# Fitting a minibinder to the strands of a Rieske domain

A glutamate sits on an exposed strand of this target, offering a partner both a charged side chain and a stretch of backbone to pair with. The target is a Rieske domain-containing protein from Bacillales, possibly a single domain of it, and the binder was a 93-residue miniprotein.

Target sequence: MQEVVCQKDDLQPGEMMESTFGRHSIVVCRSSNGEYYAFMNRCIHQGAPLSKGKLCGAPEPTDNVGEYNFVKEGDILRCPWHGREFDITNKGCMLANEKLKLKDFKVMVEEDNVIVYK

Starting binder: GIEILAEIRRGRVRILLLRSEEDGKLIYAALVLFKEGGIKKSIYIELNIGEDNDKYVREFLREIKVSEDLIDEIAEVVKEMVKELEEEIKKAQ

Folding the sequences together gives this model.
């Protein structure tokens, strides 16, 4: 089973889209490096709609005390209800516990079409 | 491969008529793209060429809870695209 979800230019890096895949709701994300990822539109706990969340970065300490840089800007999917964070470039693994992950789908780009596979 | 047969932009929606092949079988679909509540959205609707798709399209959109006014907008465009596609198929025969 495969379905087109958009064309390449319908998402800019750091954006996401709520899409259908059969009868499921999915979220399609474009990472900071331009790659496409897809997940069930449901957070691990309580099923929050991930498409209503945000793609953001993760904090990383600097050499200066009390300062943090945000790294991976656009690559971290933050749940809207409880703020849980998932790395879209690492199969949707949760930052706080990599053993927990979102249900992911295979995504391919063919010419100008972004395609999700079962 | 996937072929884009037509594109219509009308009101809030952009609709692509697609033809693809999977296991030697042609598949036709409408990909509906729009924005609602600040969120980009897409809907993939498989079509059965040679059949009346209007009732099916409207029922599918209601099932996934698309608003009634947007359903009318989408369904009318899809109907136009299917009619033109059917005419093009007849000419190729």
């Amino acid at each position: 089973m495969q379905e087109v979800v958009c064309q390449k230019d319908d998402l800019q890096p750091g954006e996401m889209m709520e899409s259908t895949f059969g009868r499921h709701s999915i979220v399609v994300c474009r990472s900071s490096n331009g790659e496409y990822y897809a997940f069930m539109n449901r957070c691990i706990h309580q099923g929050a709609p991930l498409s209503k969340g945000k793609l953001c970065g993760a904090p990383e300490p600097t050499d200066n005390v009390g300062e943090y840089n945000f790294v991976k800007e656009g690559d971290i999917l933050r749940c809207p209800w409880h703020g849980r964070e998932f790395d879209i470039t690492n199969k949707g693994c949760m930052l706080a516990n990599e053993k927990l992950k979102l249900k992911d789908f295979k995504v391919m780009v063919e010419e100008d079409n972004v395609i999700v596979y079962k | 491969g996937i072929e884009i047969l037509a594109e219509i932009r009308r009101g809030r929606v952009r609709i692509l008529l697609l033809r693809s092949e999977e296991d030697g079988k042609l598949i036709y679909a409408a990909l509906v793209l729009f924005k609602e509540g600040g969120i980009k959205k897409s809907i993939y609707i498989e079509l059965n060429i040679g059949e009346d798709n209007d009732k099916y399209v409207r029922e599918f959109l209601r099932e996934i809870k698309v608003s009634e006014d947007l359903i009318d907008e989408i369904a009318e465009v899809v109907k136009e695209m299917v009619k033109e596609l059917e005419e093009e198929i007849k000419k190729a025969q």

All structures and changes in binding described here came from computation, not experiment.

That glutamate is Glu18. In the starting model, the binder's fourth strand paired with it and with target Thr20, while the other three strands lay against the region around target Val4 and Gln7. The binder's first helix reached target Arg23. Each candidate was made from the running best and compared with it, and every mutation was in the binder.

## Candidate 1: I2F

Predicted binding after I2F was sharply reduced. Ile2, on the first strand, had rested against target Val4 and Ile115. With phenylalanine there, the binder docked differently, and residue 2 met target Tyr68 and Phe70 instead. The ring may have been too bulky for the original spot.

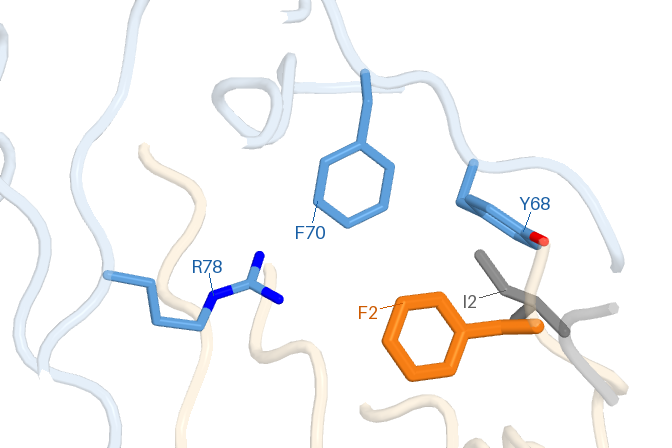
I2F near target Tyr68, Phe70 and Arg78, with the old binder laid onto the new pose (old side chain gray, new one orange, target residues blue). These views use one predicted model apiece and draw its polar contacts as dashes; the description keeps to bonds found in a majority of the models.

## Candidate 2: Y56E

The Y56E variant was predicted to bind much worse, and no reliable complex emerged. Tyr56, in the first helix, had made no lasting contact with the target, so the contacts do not explain this. The ring may have supported the binder's own fold.

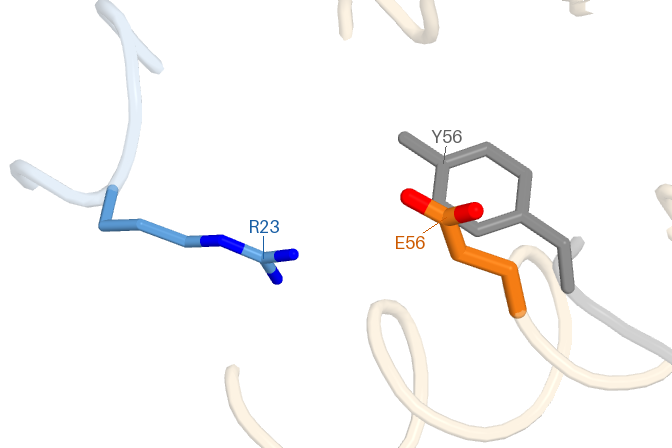
Y56E, shown with target Arg23.

## Candidate 3: I2R + E22M + I43E

What I2R + E22M + I43E did was cut predicted binding severely, leaving the docking uncertain. Ile2 had lain against target Val4 and Ile115, and Ile43 against Thr20, while Glu22 had only grazed the target's N-terminus. Putting charges at those nonpolar contacts was plausibly costly, but the mutations cannot be separated.

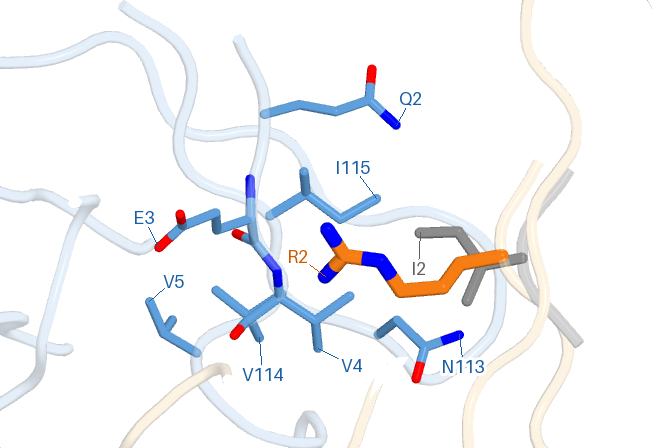
I2R near target Val4, Asn113 and Ile115, with the variant laid onto the earlier pose.

## Candidate 4: L31M + E63H + I64V

Computed binding fell after L31M + E63H + I64V. On the third strand, Met31 kept leucine's contacts with target Val4 and Val5 and added Cys6. In the helix, Val64 settled against target Thr20, but His63 gave up the salt bridge to Arg23. That lost charge pair is a reasonable suspect, though it was not tested alone.

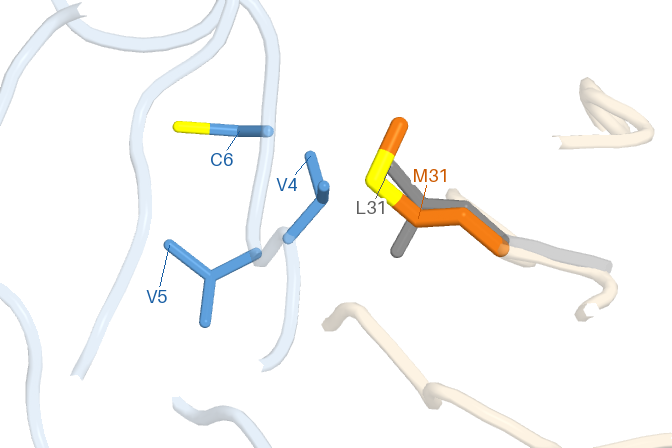
L31M beside target Val4, Val5 and Cys6.

## Candidate 5: E7K + K41R + E59R

The E7K + K41R + E59R variant was predicted to bind better. Lys41, on the fourth strand, had simply leaned on target Glu18, whereas Arg41 also formed a salt bridge with it. Lys7 only brushed target Gln7, and residue 59 made no steady contact before or after. Binder Leu33 and Ser42 also picked up target Asp10 and Met17, respectively.

The salt bridge is the most visible explanation, but replacing acids with bases may also have suited this acidic surface. All three mutations were carried forward as the new running best.

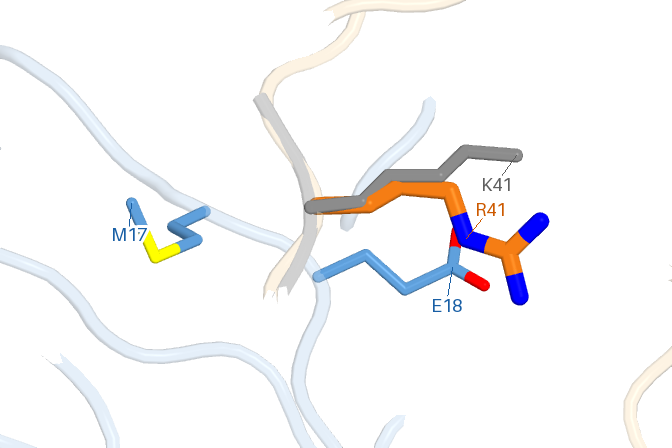
K41R beside target Met17 and Glu18.

## Candidate 6: L18F + E22V + Y44I

The effect of L18F + E22V + Y44I was a steep drop in predicted binding. On the second strand, Phe18 lost leucine's contact with target Val4, and Val22 lost glutamate's hydrogen bond to the Met1 backbone. Ile44 kept the same partners as tyrosine, yet its neighbours Ser42 and Ile43 stopped packing against target Met17 and Thr20. The losses were too scattered to blame on one mutation.

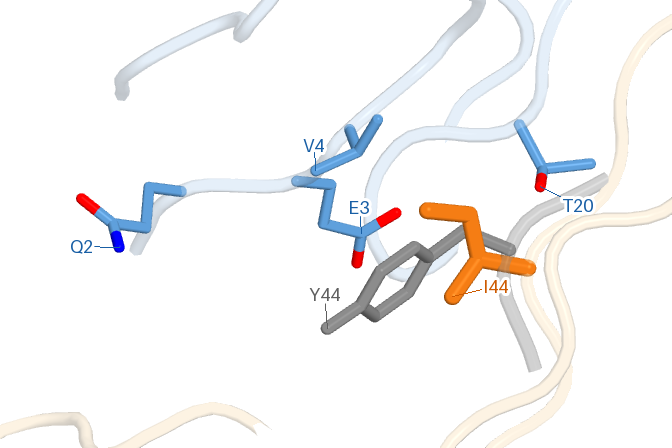
Y44I among target Gln2, Glu3, Val4 and Thr20.

## Candidate 7: E22W

Modelled binding improved after E22W. Trp22 traded the hydrogen bond to the target's Met1 backbone for packing against Gln2, and binder Ile2 gained a contact with target Asn113. A broad ring probably covered this edge of the site better than a flexible acid could. This became the running best.

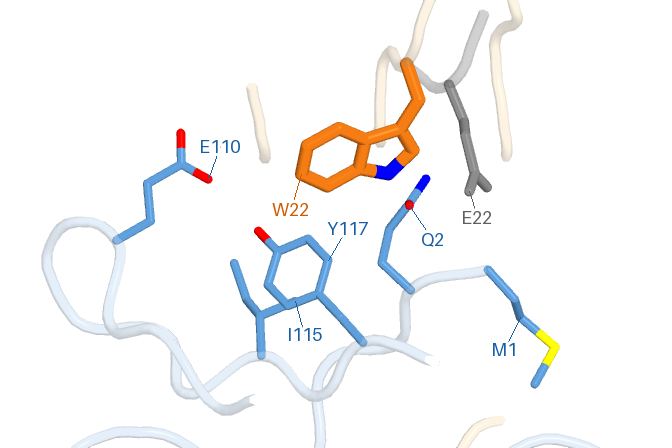
E22W with target Met1, Gln2, Glu110, Ile115 and Tyr117.

## Candidate 8: L33F + Y44D + I64L

The L33F + Y44D + I64L variant was expected to bind far worse. Phe33, on the third strand, added target Met17 to its contacts with Cys6 and Asp10, and Leu64 stayed on Thr20. Asp44, however, lost target Val4 and brought a negative charge close to Glu3, while binder Ser42 lost its backbone pairing with Thr20. Repulsion and a loosened strand plausibly contributed.

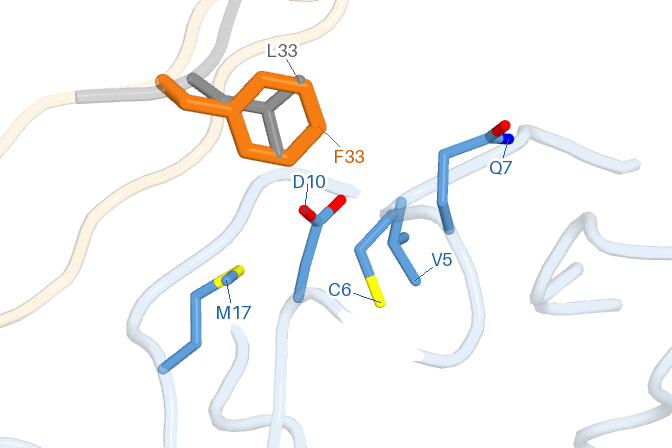
L33F near target Cys6, Asp10 and Met17.

## Candidate 9: Y44M

What Y44M did was weaken predicted binding greatly. Like tyrosine, Met44 lay against target Glu3 and Val4 and kept the backbone hydrogen bond to Thr20. The visible losses were elsewhere: binder Ile2 left target Asn113, and Glu63 lost its salt bridge to Arg23. The rigid ring may have helped seat the whole binder, which would also fit the poor showing of the Ile44 and Asp44 candidates.

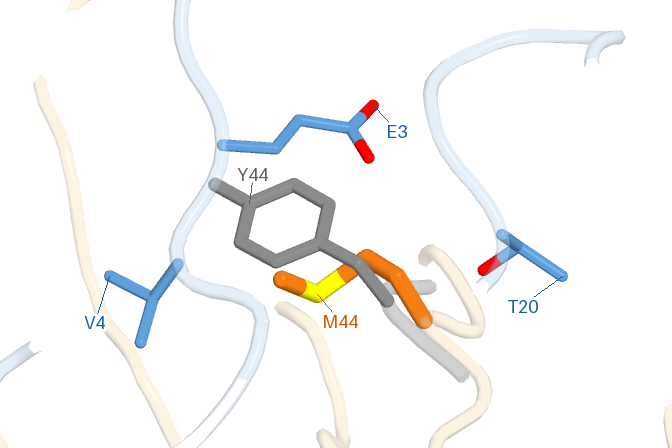
Y44M beside target Glu3, Val4 and Thr20.

## Candidate 10: W22D

Predicted binding declined after W22D. Asp22 made no lasting contact where tryptophan had covered target Gln2, and the salt bridge from binder Glu63 to target Arg23 also went. With both acids faring worse than tryptophan, this position seemed to reward a large, uncharged surface.

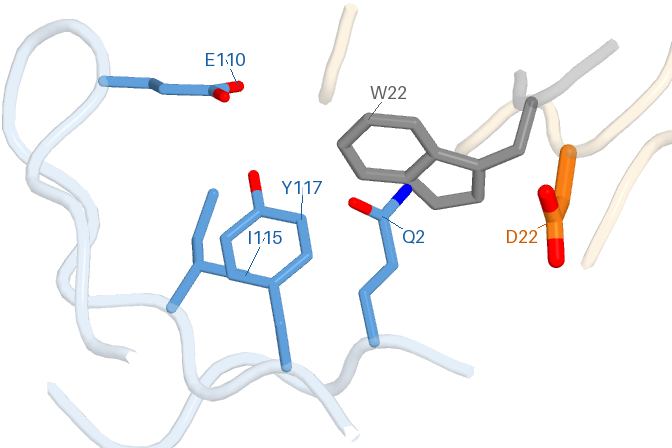
W22D with target Gln2, Glu110, Ile115 and Tyr117.

## Candidate 11: K40L

The K40L variant bound less well in the prediction. Leu40 preserved the fourth strand's backbone pairing with target Glu18 and the packing against Met17. It could not replace lysine's amino group, which had formed a salt bridge with target Glu15 and a hydrogen bond to the Asp10 backbone. The charged tip evidently added something beyond the nonpolar stem.

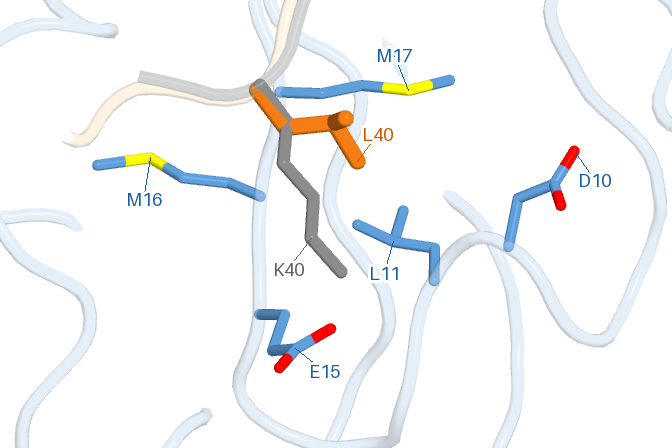
K40L near target Asp10, Glu15 and Met17.

## Candidate 12: L31D

The result of L31D was a large loss of computed binding. Leu31 had sat against target Val4, Val5 and Cys6. Asp31 hardly reached them, and binder Leu33 lost Cys6 as well. A short, charged side chain probably left this nonpolar patch unfilled while being costly to bury.

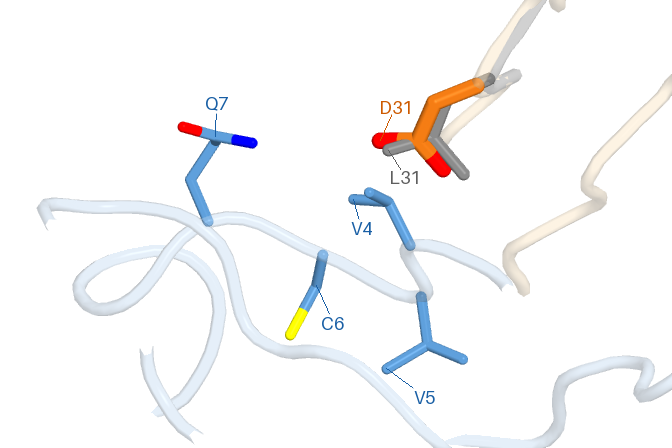
L31D facing target Val4, Val5, Cys6 and Gln7.

## Candidate 13: I2V

Predicted binding after I2V was about the same. Val2 touched target Val4 and Asn113, where isoleucine had touched Asn113 and Ile115. A slightly smaller branched side chain apparently served as well, and the running best kept Ile2.

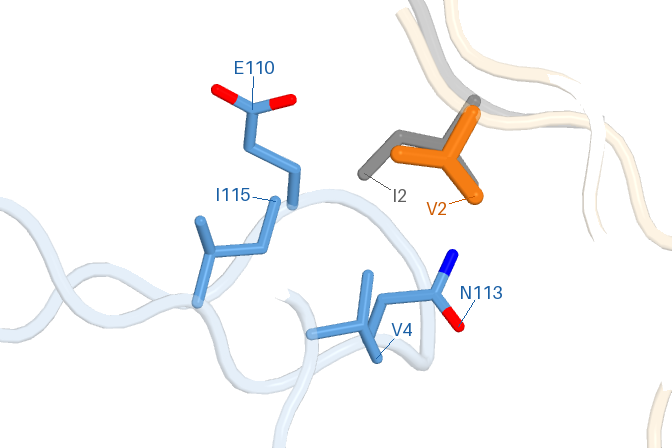
I2V near target Val4, Asn113 and Ile115.

## Candidate 14: R41W

The R41W variant was predicted to bind much more weakly. Trp41 lay against target Glu18 but could not form arginine's salt bridge. Since this mutation came alone, it strengthened the case that Glu18 needed a complementary charge more than it needed covering.

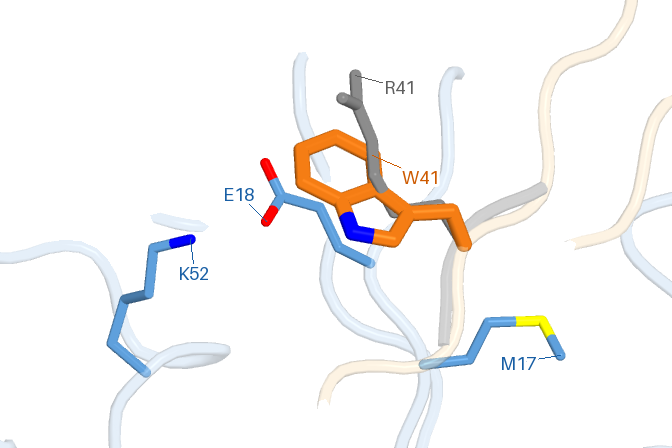
R41W with target Met17, Glu18 and Lys52.

## Candidate 15: R14Y

What R14Y did was lower predicted binding sharply. Arg14, on the second strand, had formed a salt bridge with target Asp10, and Tyr14 found no steady partner. As at position 41, an aromatic ring appeared to be a poor substitute for a positive charge facing an acid.

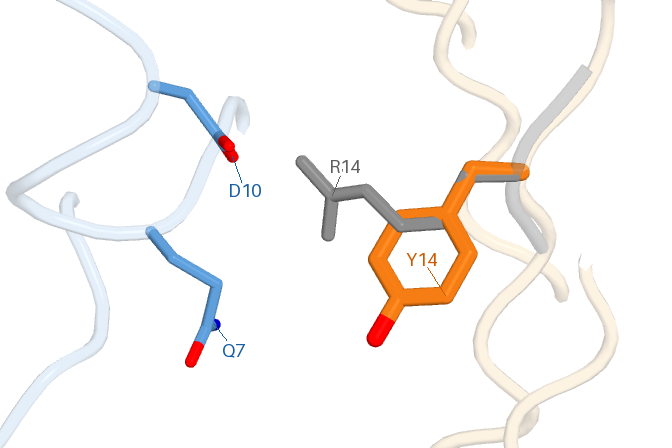
R14Y near target Gln7 and Asp10.

## Candidate 16: L16H + K40V + R41Y

Modelled binding dropped steeply after L16H + K40V + R41Y, and the binder could not be placed reliably. Leu16 had rested on target Gln7, while Lys40 and Arg41 had paired with Glu15 and Glu18. Replacing either basic residue alone had already been unfavorable, so losing both probably mattered. The share of His16 remained unknown.

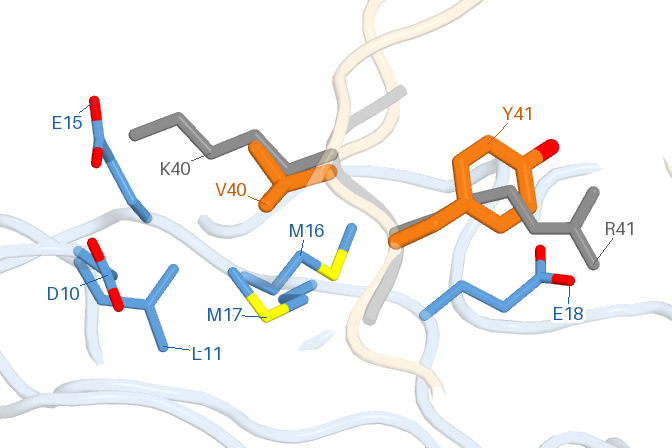
K40V + R41Y near target Asp10, Glu15, Met17 and Glu18, with the variant laid onto the earlier pose.

## Candidate 17: I64F

The I64F variant was predicted to bind more tightly. Ile64, in the first helix, had touched only target Thr20. Phe64 kept that contact and extended across Arg23, His24 and Ser25. The ring seemed to fill space that isoleucine could not reach, and the valine and leucine tried earlier had likewise stopped at Thr20. This became the running best.

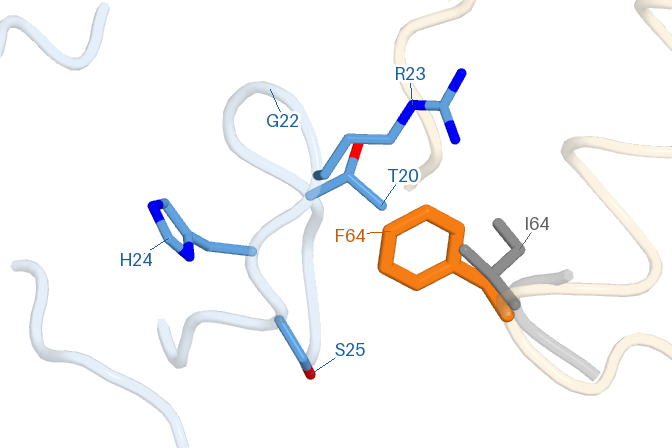
I64F beside target Thr20, Arg23, His24 and Ser25.

## Candidate 18: I2V + R41Q + I43V

The effect of I2V + R41Q + I43V was a severe fall in predicted binding, with no dependable docking. I2V alone had been tolerated in an earlier background, which points toward the other mutations. Gln41 lacked the charge to pair with target Glu18, and Val43 shortened the side chain that had rested on Thr20.

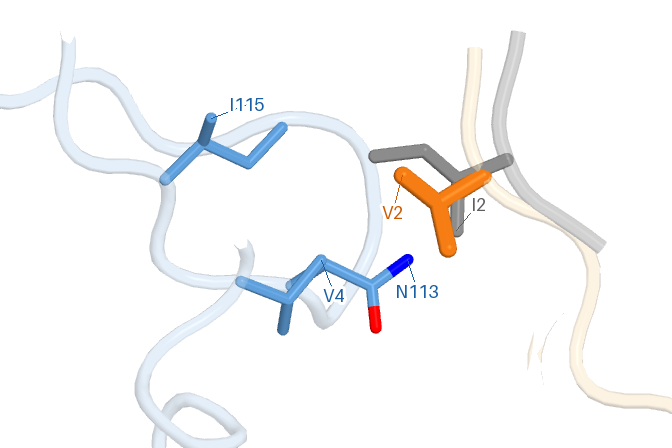
I2V near target Val4, Asn113 and Ile115, with the variant laid onto the earlier pose.

## What this target wants from a binder

The best design overall was candidate 17, carrying E7K + E22W + K41R + E59R + I64F. It was predicted to bind far better than the starting binder, with a confidently modelled interface.

Final binder: GIEILAKIRRGRVRILLLRSEWDGKLIYAALVLFKEGGIKRSIYIELNIGEDNDKYVRRFLREFKVSEDLIDEIAEVVKEMVKELEEEIKKAQ

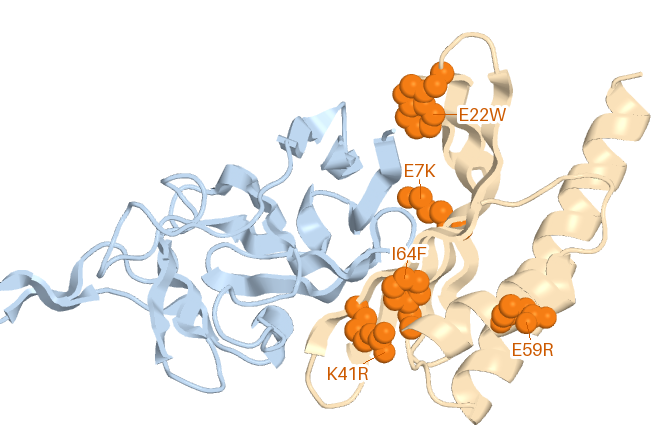
The whole final complex, with the target pale blue, the binder pale orange and the side chains that differ from the start as orange spheres.

The predictions favored a binder strand paired with the target's backbone, through Lys40, Ser42 and Tyr44, at target Glu18 and Thr20. Around it they favored matched charges: binder Arg14 to target Asp10, Lys40 to Glu15, Arg41 to Glu18 and, less directly tested, Glu63 to Arg23.

Over the target's Val4 to Cys6 stretch, the favored binder side chains were aliphatic: isoleucine or valine at position 2, and leucine at 31. The leucines at 16, 18 and 33 and Ile43 also packed against the target, but were never changed alone. Rings were favored at particular places, with Trp22 on target Gln2, Tyr44 on Glu3 and Val4, and Phe64 across Thr20 and Arg23 to Ser25.

The predictions argued against acids at binder positions 22, 31, 56 and probably 44, against phenylalanine at 2, and against giving up Tyr44. They also consistently disfavored trading the positive charges at 14, 40 and 41 for nonpolar or aromatic bulk.